# Designing a minibinder for an Asp23/Gls24 family protein

How does a small protein cover a surface that is partly oily and partly charged? This site on an Asp23/Gls24 family envelope stress response protein from Actinomycetes mixes hydrophobic and acidic side chains across a helix, a strand and nearby loops. Burying hydrocarbon is generally rewarding, but any polar group stripped of water needs a new partner.

Target sequence: MSADSGAQDRAEQIAAAVCSLPGVAGLHGGMFGEVGTYLPGRRVVGVRIGESRVAVHVSLVLDAPVLDTAAAVRTAAQQVVALPVDVTVEDIVPESFS

Starting binder, 68 residues: SEKRREVKKRFEEIMNSGEIKERRGLLSDKQLKALDNYVDELADSPAVSPKVAAKGMRLAVLKILANN

In silico complex, binder last:
């Protein structure tokens, strides 16, 4: 088997796909930083892959169509995993937010 | 529902806020109906809380007014 990092790879793949979408300012770790996936030497913020569901938390830019963008985030994550995806928009922020 | 009621309450507060109150008369009937539909969609979405819905609603109103 090529690696036991399958969940690692999927969390990074979801994060990359989501961050490339128009209207997404970035991933969001939840109010207390509780949403994320730990990897060797780093953490994927805002993506958690559970046994039965995936959680993706994002911030959107000010002019994003909120509902359409949330749906696009869900669809992008579903291309990576064969699990139900719950999307949460945590904030709407200026585009240059980092 | 409780979330729907809270979201609609926040929308009314936005429309009566100082930043929008004096300009709400510039919104056409078509624009007001579109805003009402958007408010309902936000209220029904499990992806947004009433707090995030309020941010989205305020931005939508201001964007419409800026483009008039």
């Amino acid at each position: 088997m090529s690696a036991d990092s399958g969940a690692q790879d999927r969390a990074e793949q979801i994060a990359a796909a989501v961050c490339s979408l128009p209207g997404v300012a970035g991933l969001h770790g939840g109010m207390f930083g509780e949403v994320g996936t730990y990897l060797p030497g780093r953490r994927v913020v805002g993506v958690r892959i559970g046994e039965s569901r995936v959680a993706v938390h994002v911030s959107l830019v000010l002019d994003a169509p909120v509902l359409d963008t949330a749906a696009a985030v869900r669809t992008a994550a579903q291309q990576v995993v064969a699990l139900p995806v719950d999307v949460t928009v945590e904030d709407i922020v200026p585009e240059s937010f980092s | 529902s409780e979330k729907r009621r809270e979201v609609k309450k926040r929308f009314e507060e936005i429309m009566n806020s100082g930043e929008i109150k004096e300009r709400r008369g510039l919104l056409s009937d078509k624009q007001l109906k579109a805003l009402d539909n958007y408010v309902d969609e936000l209220a029904d979405s499990p992806a947004v809380s009433p707090k995030v819905a309020a941010k989205g609603m305020r931005l939508a109103v201001l964007k419409i007014l800026a483009n008039n």

All structures and outcomes here come from comparing computer predictions, and none is measured. Each design modifies the parent sequence, meaning the best one so far. Residues belong to the binder unless identified as the target's.

## E22K + N37H + I64L

Glu22 in helix 2, Asn37 in helix 3 and Ile64 in helix 4 have no lasting contact with the target. What happens when they become lysine, histidine and leucine?

Prediction: The modelled interaction gets much stronger, and this design becomes the parent sequence. The new side chains also lack lasting contacts. Elsewhere, Tyr38 now meets target Leu62, while Glu41 rests against target Pro65 and hydrogen bonds to the backbone of target Val66. Leu42 loses target Leu67. The benefit may be indirect, through the seating of helix 3, and cannot be assigned to one change.

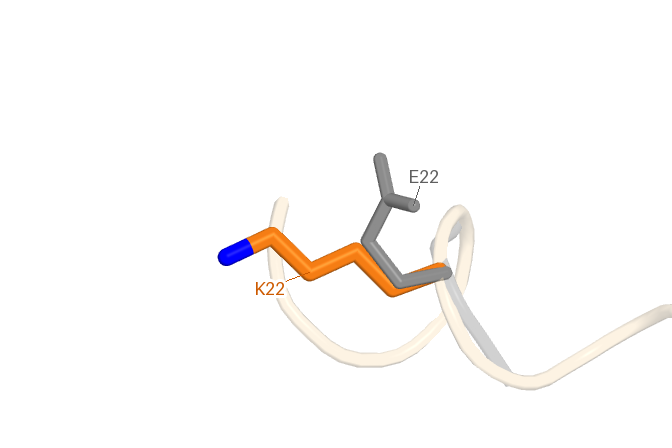
E22K, with no target residue near enough to draw; close-ups show old side chains in gray, new ones in orange and target residues in blue. Throughout, dashed lines are the polar contacts of just the one model drawn; the text follows the consensus of the predictions, so the two can differ.

## E41I + L59W

Glu41 lies against target Pro65, Val66 and Leu67, hydrogen bonding to the backbone there. Leu59, in helix 4, touches target Leu62 and Val93. How do isoleucine and tryptophan fare in their places?

Prediction: The design is predicted to bind more weakly. Ile41 only grazes target Val66, while Trp59 meets target Leu62 and Pro94. An isoleucine side chain cannot accept hydrogen bonds, which probably contributes to the loss.

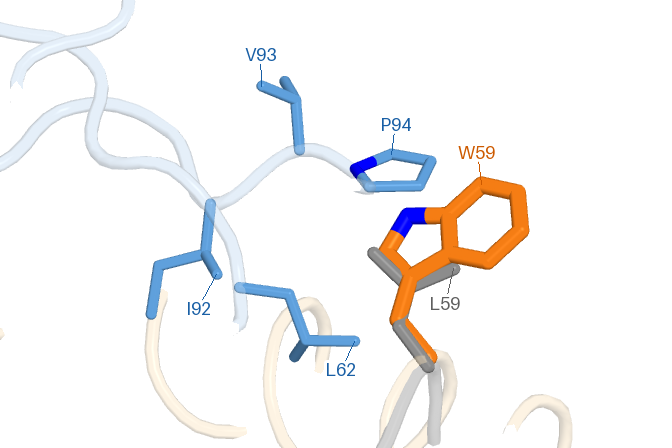
L59W beside target Leu62, Ile92, Val93 and Pro94.

## L42W + L59M

Leu42, in helix 3, contacts target Val66, and Leu59 contacts target Leu62 and Val93. What follows from a bulky tryptophan at 42 and a flexible methionine at 59?

Prediction: The pair is computed to be unfavorable. Trp42 adds target Leu62, and Met59 adds target Ile92 and Pro94. Tyr38 trades target Leu62 for a hydrogen bond to target Asp63. These broader contacts do not readily explain the decline.

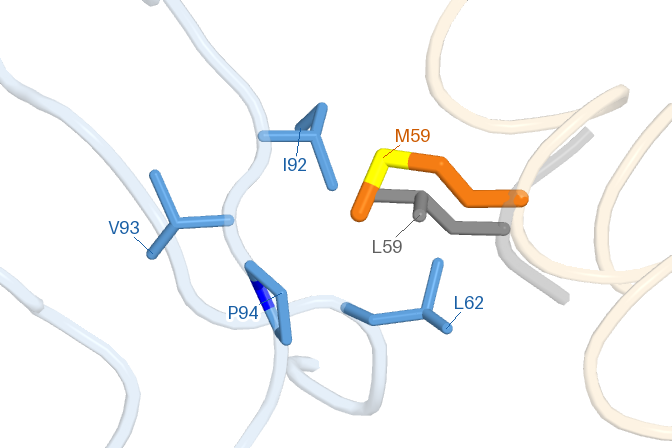
L59M with target Leu62, Ile92, Val93 and Pro94.

## E41Y + K55I + L59Y

Glu41 bonds to the target backbone, Lys55 in helix 4 forms a salt bridge with target Asp91, and Leu59 covers target Leu62. What if they become tyrosine, isoleucine and tyrosine?

Prediction: Modelled binding is far weaker, and the binder cannot be placed reliably. Removing the carboxylate and the positive charge together plausibly costs the polar interactions that orient it.

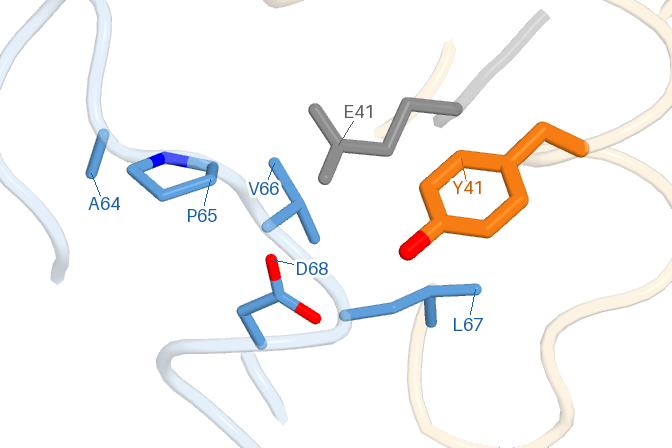
E41Y near the target stretch from Ala64 to Asp68.

## V48A + A60L

Val48, in the loop between helices 3 and 4, sits against target Val89. Ala60, in helix 4, just brushes target Leu62. What comes of shrinking the first to alanine and enlarging the second to leucine?

Prediction: The design is expected to bind much more weakly, and no dependable arrangement emerges. Alanine may leave target Val89 uncovered, or leucine may crowd its surroundings.

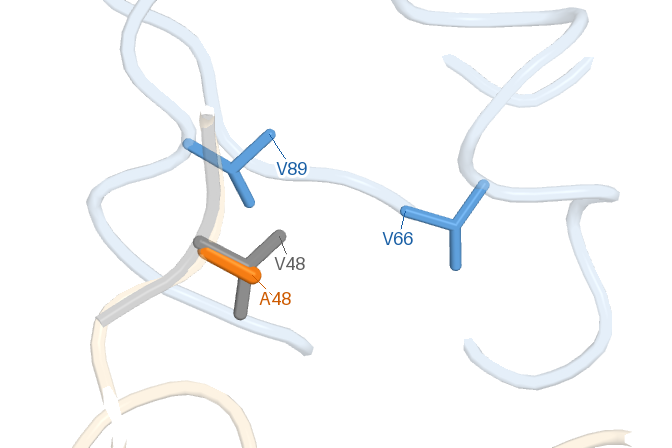
V48A beside target Val66 and Val89.

## S45N + V52G + A60L

Loop residue Ser45 lightly touches target Val66 and Leu67, as Ala60 does target Leu62. Val52, in helix 4, lies along target Glu90, Asp91 and Ile92. How does the binder respond to Asn45, Gly52 and Leu60?

Prediction: The changes are computed to be strongly unfavorable, leaving the binding geometry uncertain. Glycine removes a contacting side chain and tends to destabilize helices, though the other changes may matter too.

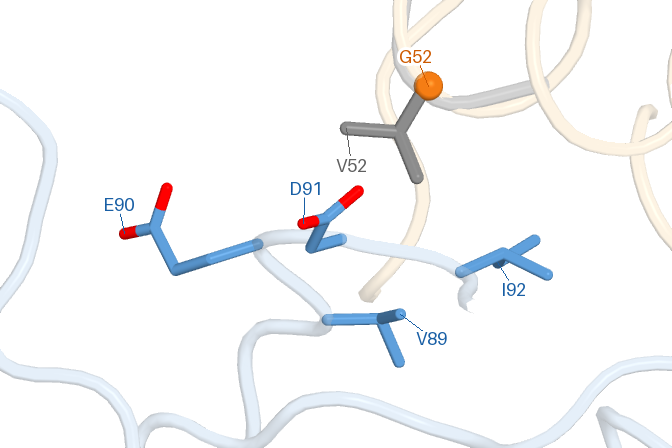
V52G with target Val89, Glu90, Asp91 and Ile92.

## E41I + A47F + L59Q

Loop residue Ala47 touches target Val87, and its backbone hydrogen bonds to that of target Val89. Glu41 engages target Val66 and Leu67, and Leu59 target Leu62 and Val93. What do Ile41, Phe47 and Gln59 do here?

Prediction: The modelled interaction gets much weaker. Phe47 keeps the backbone bond and adds target Leu67 and Ala70, and Gln59 meets target Leu62 and Pro94. However, Tyr38, Ile41 and Leu42 lose their contacts, suggesting that helix 3 has loosened.

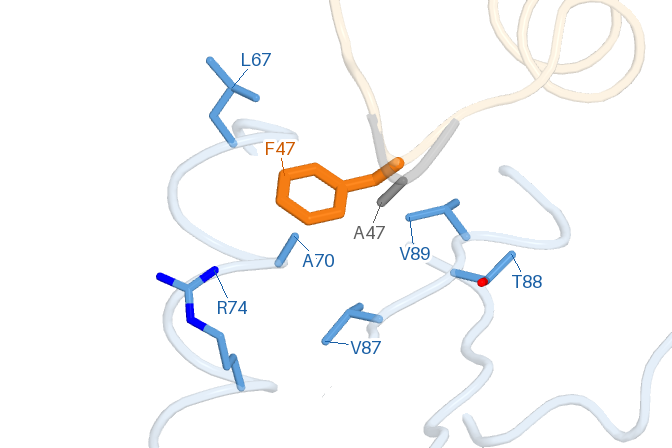
A47F among target Leu67, Ala70, Val87 and Val89.

## E41G + G56I

Glu41 bonds to the backbone of target Val66 and Leu67, while Gly56 in helix 4 scarcely reaches target Leu62 and Ile92. What if position 41 gives up its side chain and position 56 takes isoleucine?

Prediction: Much weaker binding is predicted, with the binder repositioned. Ile56 contacts target Val66 and Ile92, but Gly41 only skims target Leu67, and Tyr38, Leu42 and Val48 lose their partners. The added bulk may act as a wedge just as the glutamate anchor disappears.

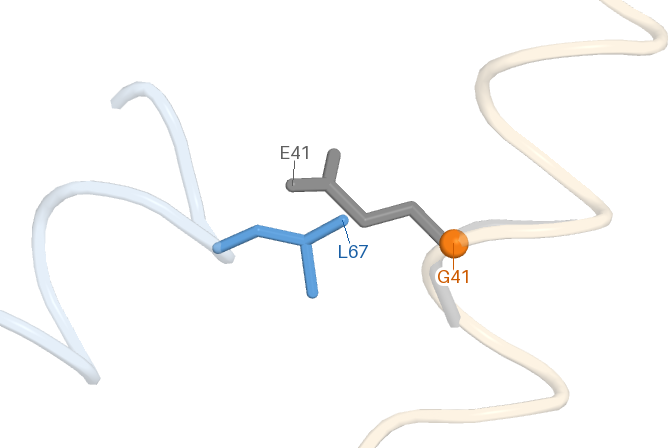
E41G next to target Leu67.

## Y38L + D44N + A47R

Tyr38 rests on target Leu62, Asp44 in helix 3 grazes target Leu67, and Ala47 adjoins target Val87. What is the effect of leucine, asparagine and arginine, respectively?

Prediction: The combination is computed to be highly unfavorable, with no trustworthy model of the complex. Arginine may be too long for the space alanine occupies, and losing the aromatic ring could add to the cost.

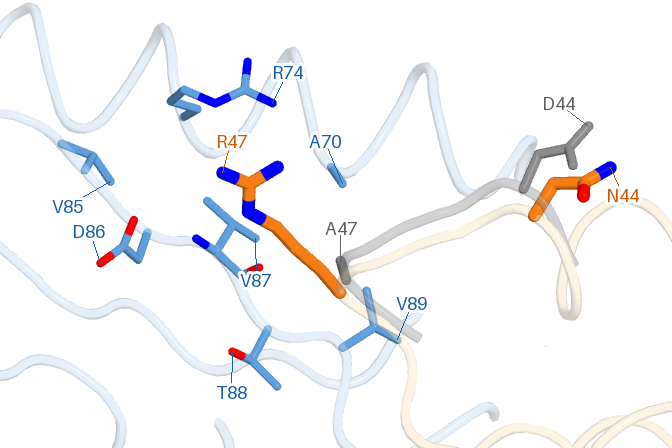
A47R and D44N with target Ala70, Arg74 and Val85 through Val89.

## Y38I + V48Y + G56W

Tyr38 and Val48 contact target Leu62 and Val89, respectively, and Gly56 is marginally in touch with target Leu62 and Ile92. How does the site receive Ile38, Tyr48 and Trp56?

Prediction: This design is predicted to bind far more weakly, and its placement is unresolved. Large rings at 48 and 56 could hold the surfaces apart.

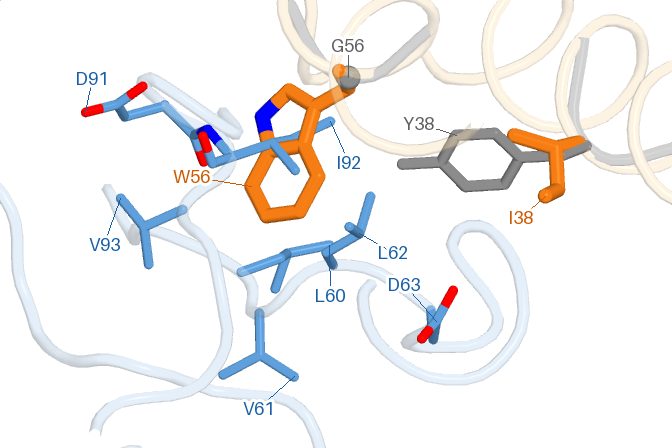
Y38I and G56W with target Leu60 through Asp63 and Asp91 through Val93.

## E41R + V52K + K55L

Glu41 bonds to the target backbone, Val52 lies along target Glu90 through Ile92, and Lys55 pairs with target Asp91. What happens when Arg41, Lys52 and Leu55 redistribute the charges?

Prediction: The modelled interaction weakens sharply, and no convincing complex forms. Arginine cannot replace glutamate as a hydrogen bond acceptor, and leucine cannot form a salt bridge. A new lysine at 52 apparently does not compensate.

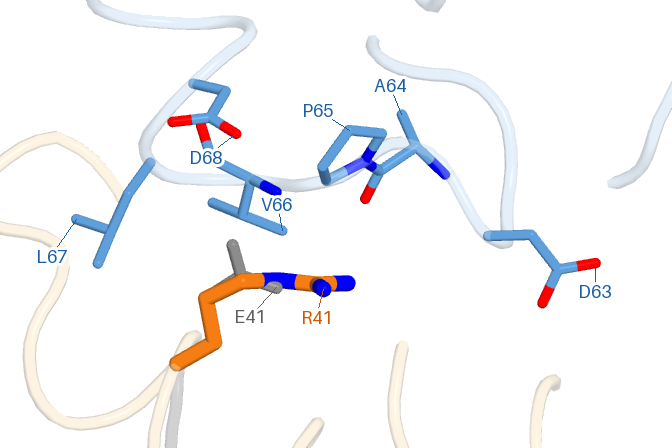
E41R beside the target stretch from Asp63 to Asp68.

## E41K + A47S

Glu41 spans target Pro65 through Leu67, and the methyl group of Ala47 sits by target Val87. What do a lysine at 41 and a small, polar serine at 47 bring?

Prediction: Binding is expected to be much weaker. Ser47 keeps the bond to target Val89 and adds one to the backbone of target Val87. Lys41 touches only target Leu67, and Tyr38 leaves target Leu62. The losses along helix 3 probably outweigh the new bond.

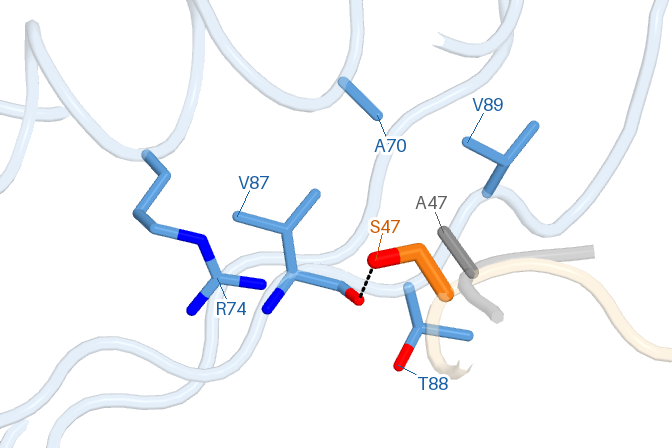
A47S with target Ala70, Arg74 and Val87 through Val89.

## K22E + L59A

Lys22 has no regular target partner, whereas Leu59 meets target Leu62 and Val93. What if position 22 returns to glutamate and position 59 is trimmed to alanine?

Prediction: The pair is computed to be very unfavorable, and the binder moves. Ala59 retains only target Leu62, Tyr38 loses that residue, and Glu41 loses its bond to target Val66. Reduced packing or added negative charge against an acidic target could be responsible.

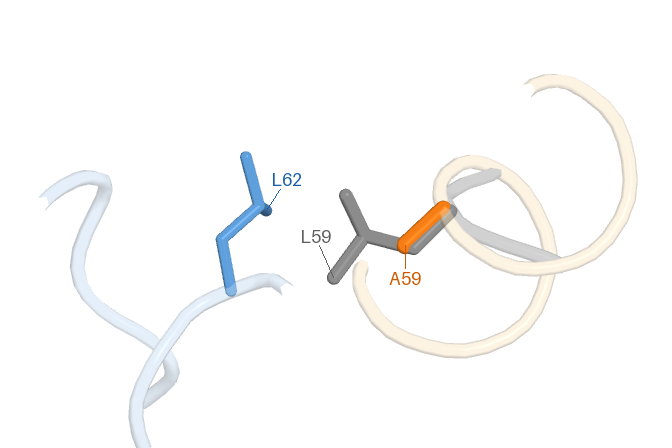
L59A next to target Leu62.

## Y38N + L59V + A60L

Tyr38, Leu59 and, faintly, Ala60 all touch target Leu62. How does this cluster behave as asparagine, valine and leucine?

Prediction: Modelled binding becomes far weaker, and the binder settles differently. Val59 still reaches target Leu62, but Asn38 and Leu60 make no sustained contact, and Glu41 lets go of target Pro65 and Val66. The original cluster may help hold the glutamate in position.

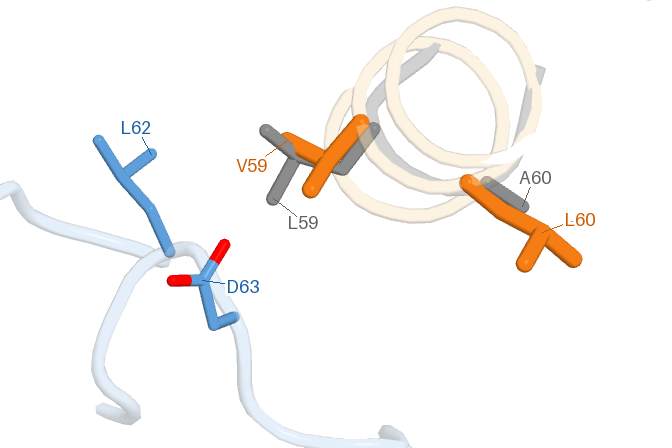
L59V and A60L beside target Leu62 and Asp63.

## E41I + A47T

Glu41 bonds to the backbone of target Val66 and Leu67, and Ala47 lies against target Val87. What results from branched side chains, isoleucine at 41 and threonine at 47?

Prediction: The design is predicted to bind much more weakly. Thr47 preserves alanine's contacts, but Ile41 merely brushes the target helix and Leu42 loses target Val66. Missing hydrogen bonds at 41 are again a likely cause, although threonine may contribute.

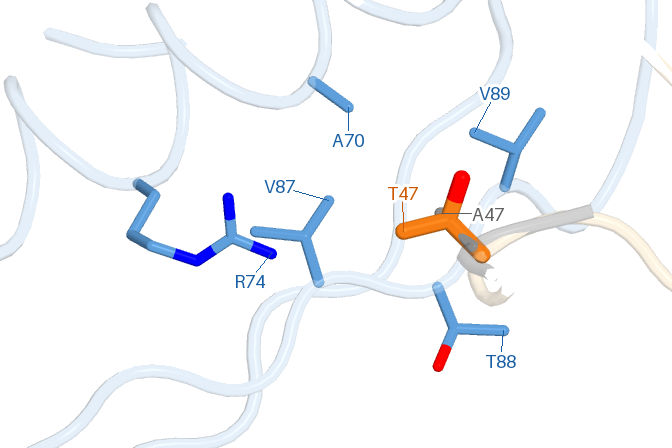
A47T with target Ala70, Arg74 and Val87 through Val89.

## D29K + D36L

Asp29 and Asp36 lie in helix 3 without persistent target contacts. What happens when they become lysine and leucine?

Prediction: This design is predicted to bind more tightly and becomes the parent sequence. Neither new residue engages the target, and Glu41 loses its bond to target Leu67, so the contacts do not explain the gain. A more positive binder may suit the acidic target, or replacing aspartates may steady the helix.

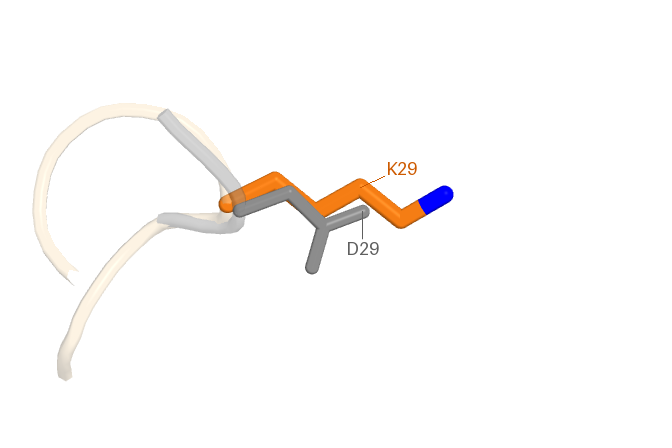
D29K, with no target residue near enough to draw.

## Y38L + D44Q + L59Y

In the new parent sequence, Tyr38 and Leu59 contact target Leu62, and Asp44 skims target Leu67. How do Leu38, Gln44 and Tyr59 compare?

Prediction: The modelled interaction gets much weaker. Tyr59 meets target Leu62 and Pro94, Gln44 remains peripheral, and Glu41 regains its bond to target Leu67. Leu38 has no stable contact, suggesting that a ring at 59 cannot stand in for one at 38.

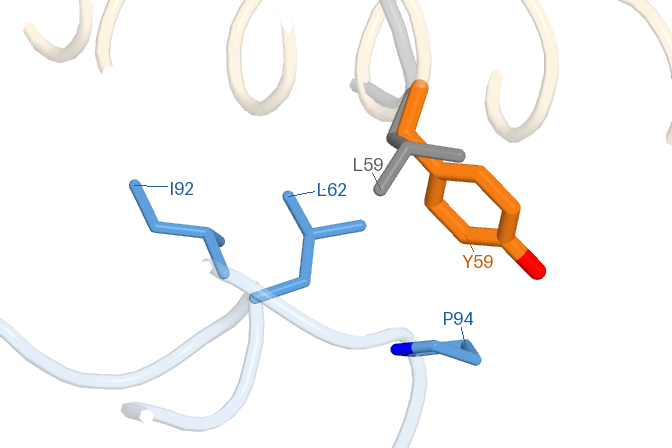
L59Y with target Leu62, Ile92 and Pro94.

## E41R + S45E + A47V

Glu41 touches target Pro65 and bonds to target Val66, Ser45 grazes target Val66 and Leu67, and Ala47 adjoins target Val87. What follows from arginine, glutamate and valine, respectively?

Prediction: The changes are computed to be strongly unfavorable. Glu45 leans on target Val66 and Leu67, and Val47 on target Val87 and Val89, but Arg41 and Leu42 disengage. The relocated glutamate apparently cannot recreate the backbone bond made from position 41.

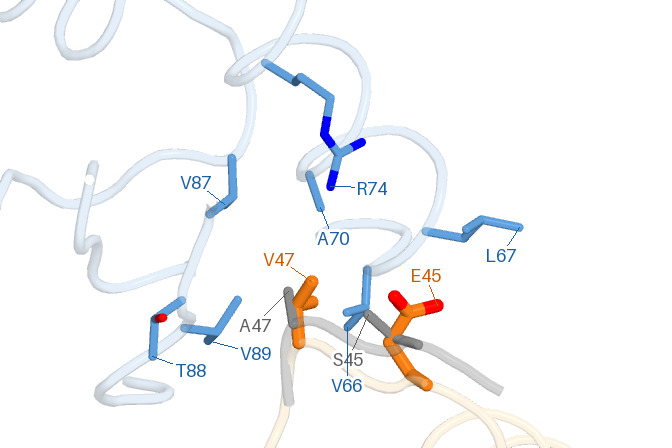
A47V and S45E with target Val66, Leu67, Val87 and Val89.

## What the predictions favor

The best design carries E22K + D29K + D36L + N37H + I64L. It is predicted to bind much more tightly than the starting binder, and its interface is modelled with confidence.

Final sequence: SEKRREVKKRFEEIMNSGEIKKRRGLLSKKQLKALLHYVDELADSPAVSPKVAAKGMRLAVLKLLANN

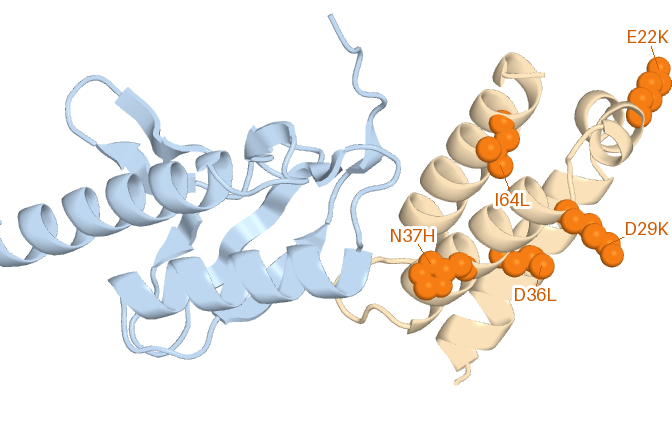
The final complex, with the target in pale blue, the binder in pale orange and side chains that differ from the start as orange spheres.

Because changes always come in groups, preferences at single positions are inferences. At the start of the target helix, the predictions favor Glu41, whose carboxylate can accept a hydrogen bond from the backbone of target Val66, with Leu42 providing hydrophobic contact alongside. Around target Leu62, they favor aromatic Tyr38 and medium-sized, aliphatic Leu59.

Along the target strand, they favor small Ala47, whose backbone pairs with target Val89, and compact, hydrophobic Val48 and Val52. Positive side chains complete the interface: Lys55 pairs with target Asp91, and the binder's Lys63, which is never varied, pairs with target Asp63.

The predictions argue against replacing Glu41 or Tyr38, trimming the hydrophobic contacts, or adding bulk at 47, 56 and 60. They favor preserving the contacting residues while adjusting positions outside the interface, where both favorable sets of changes make the binder more positive.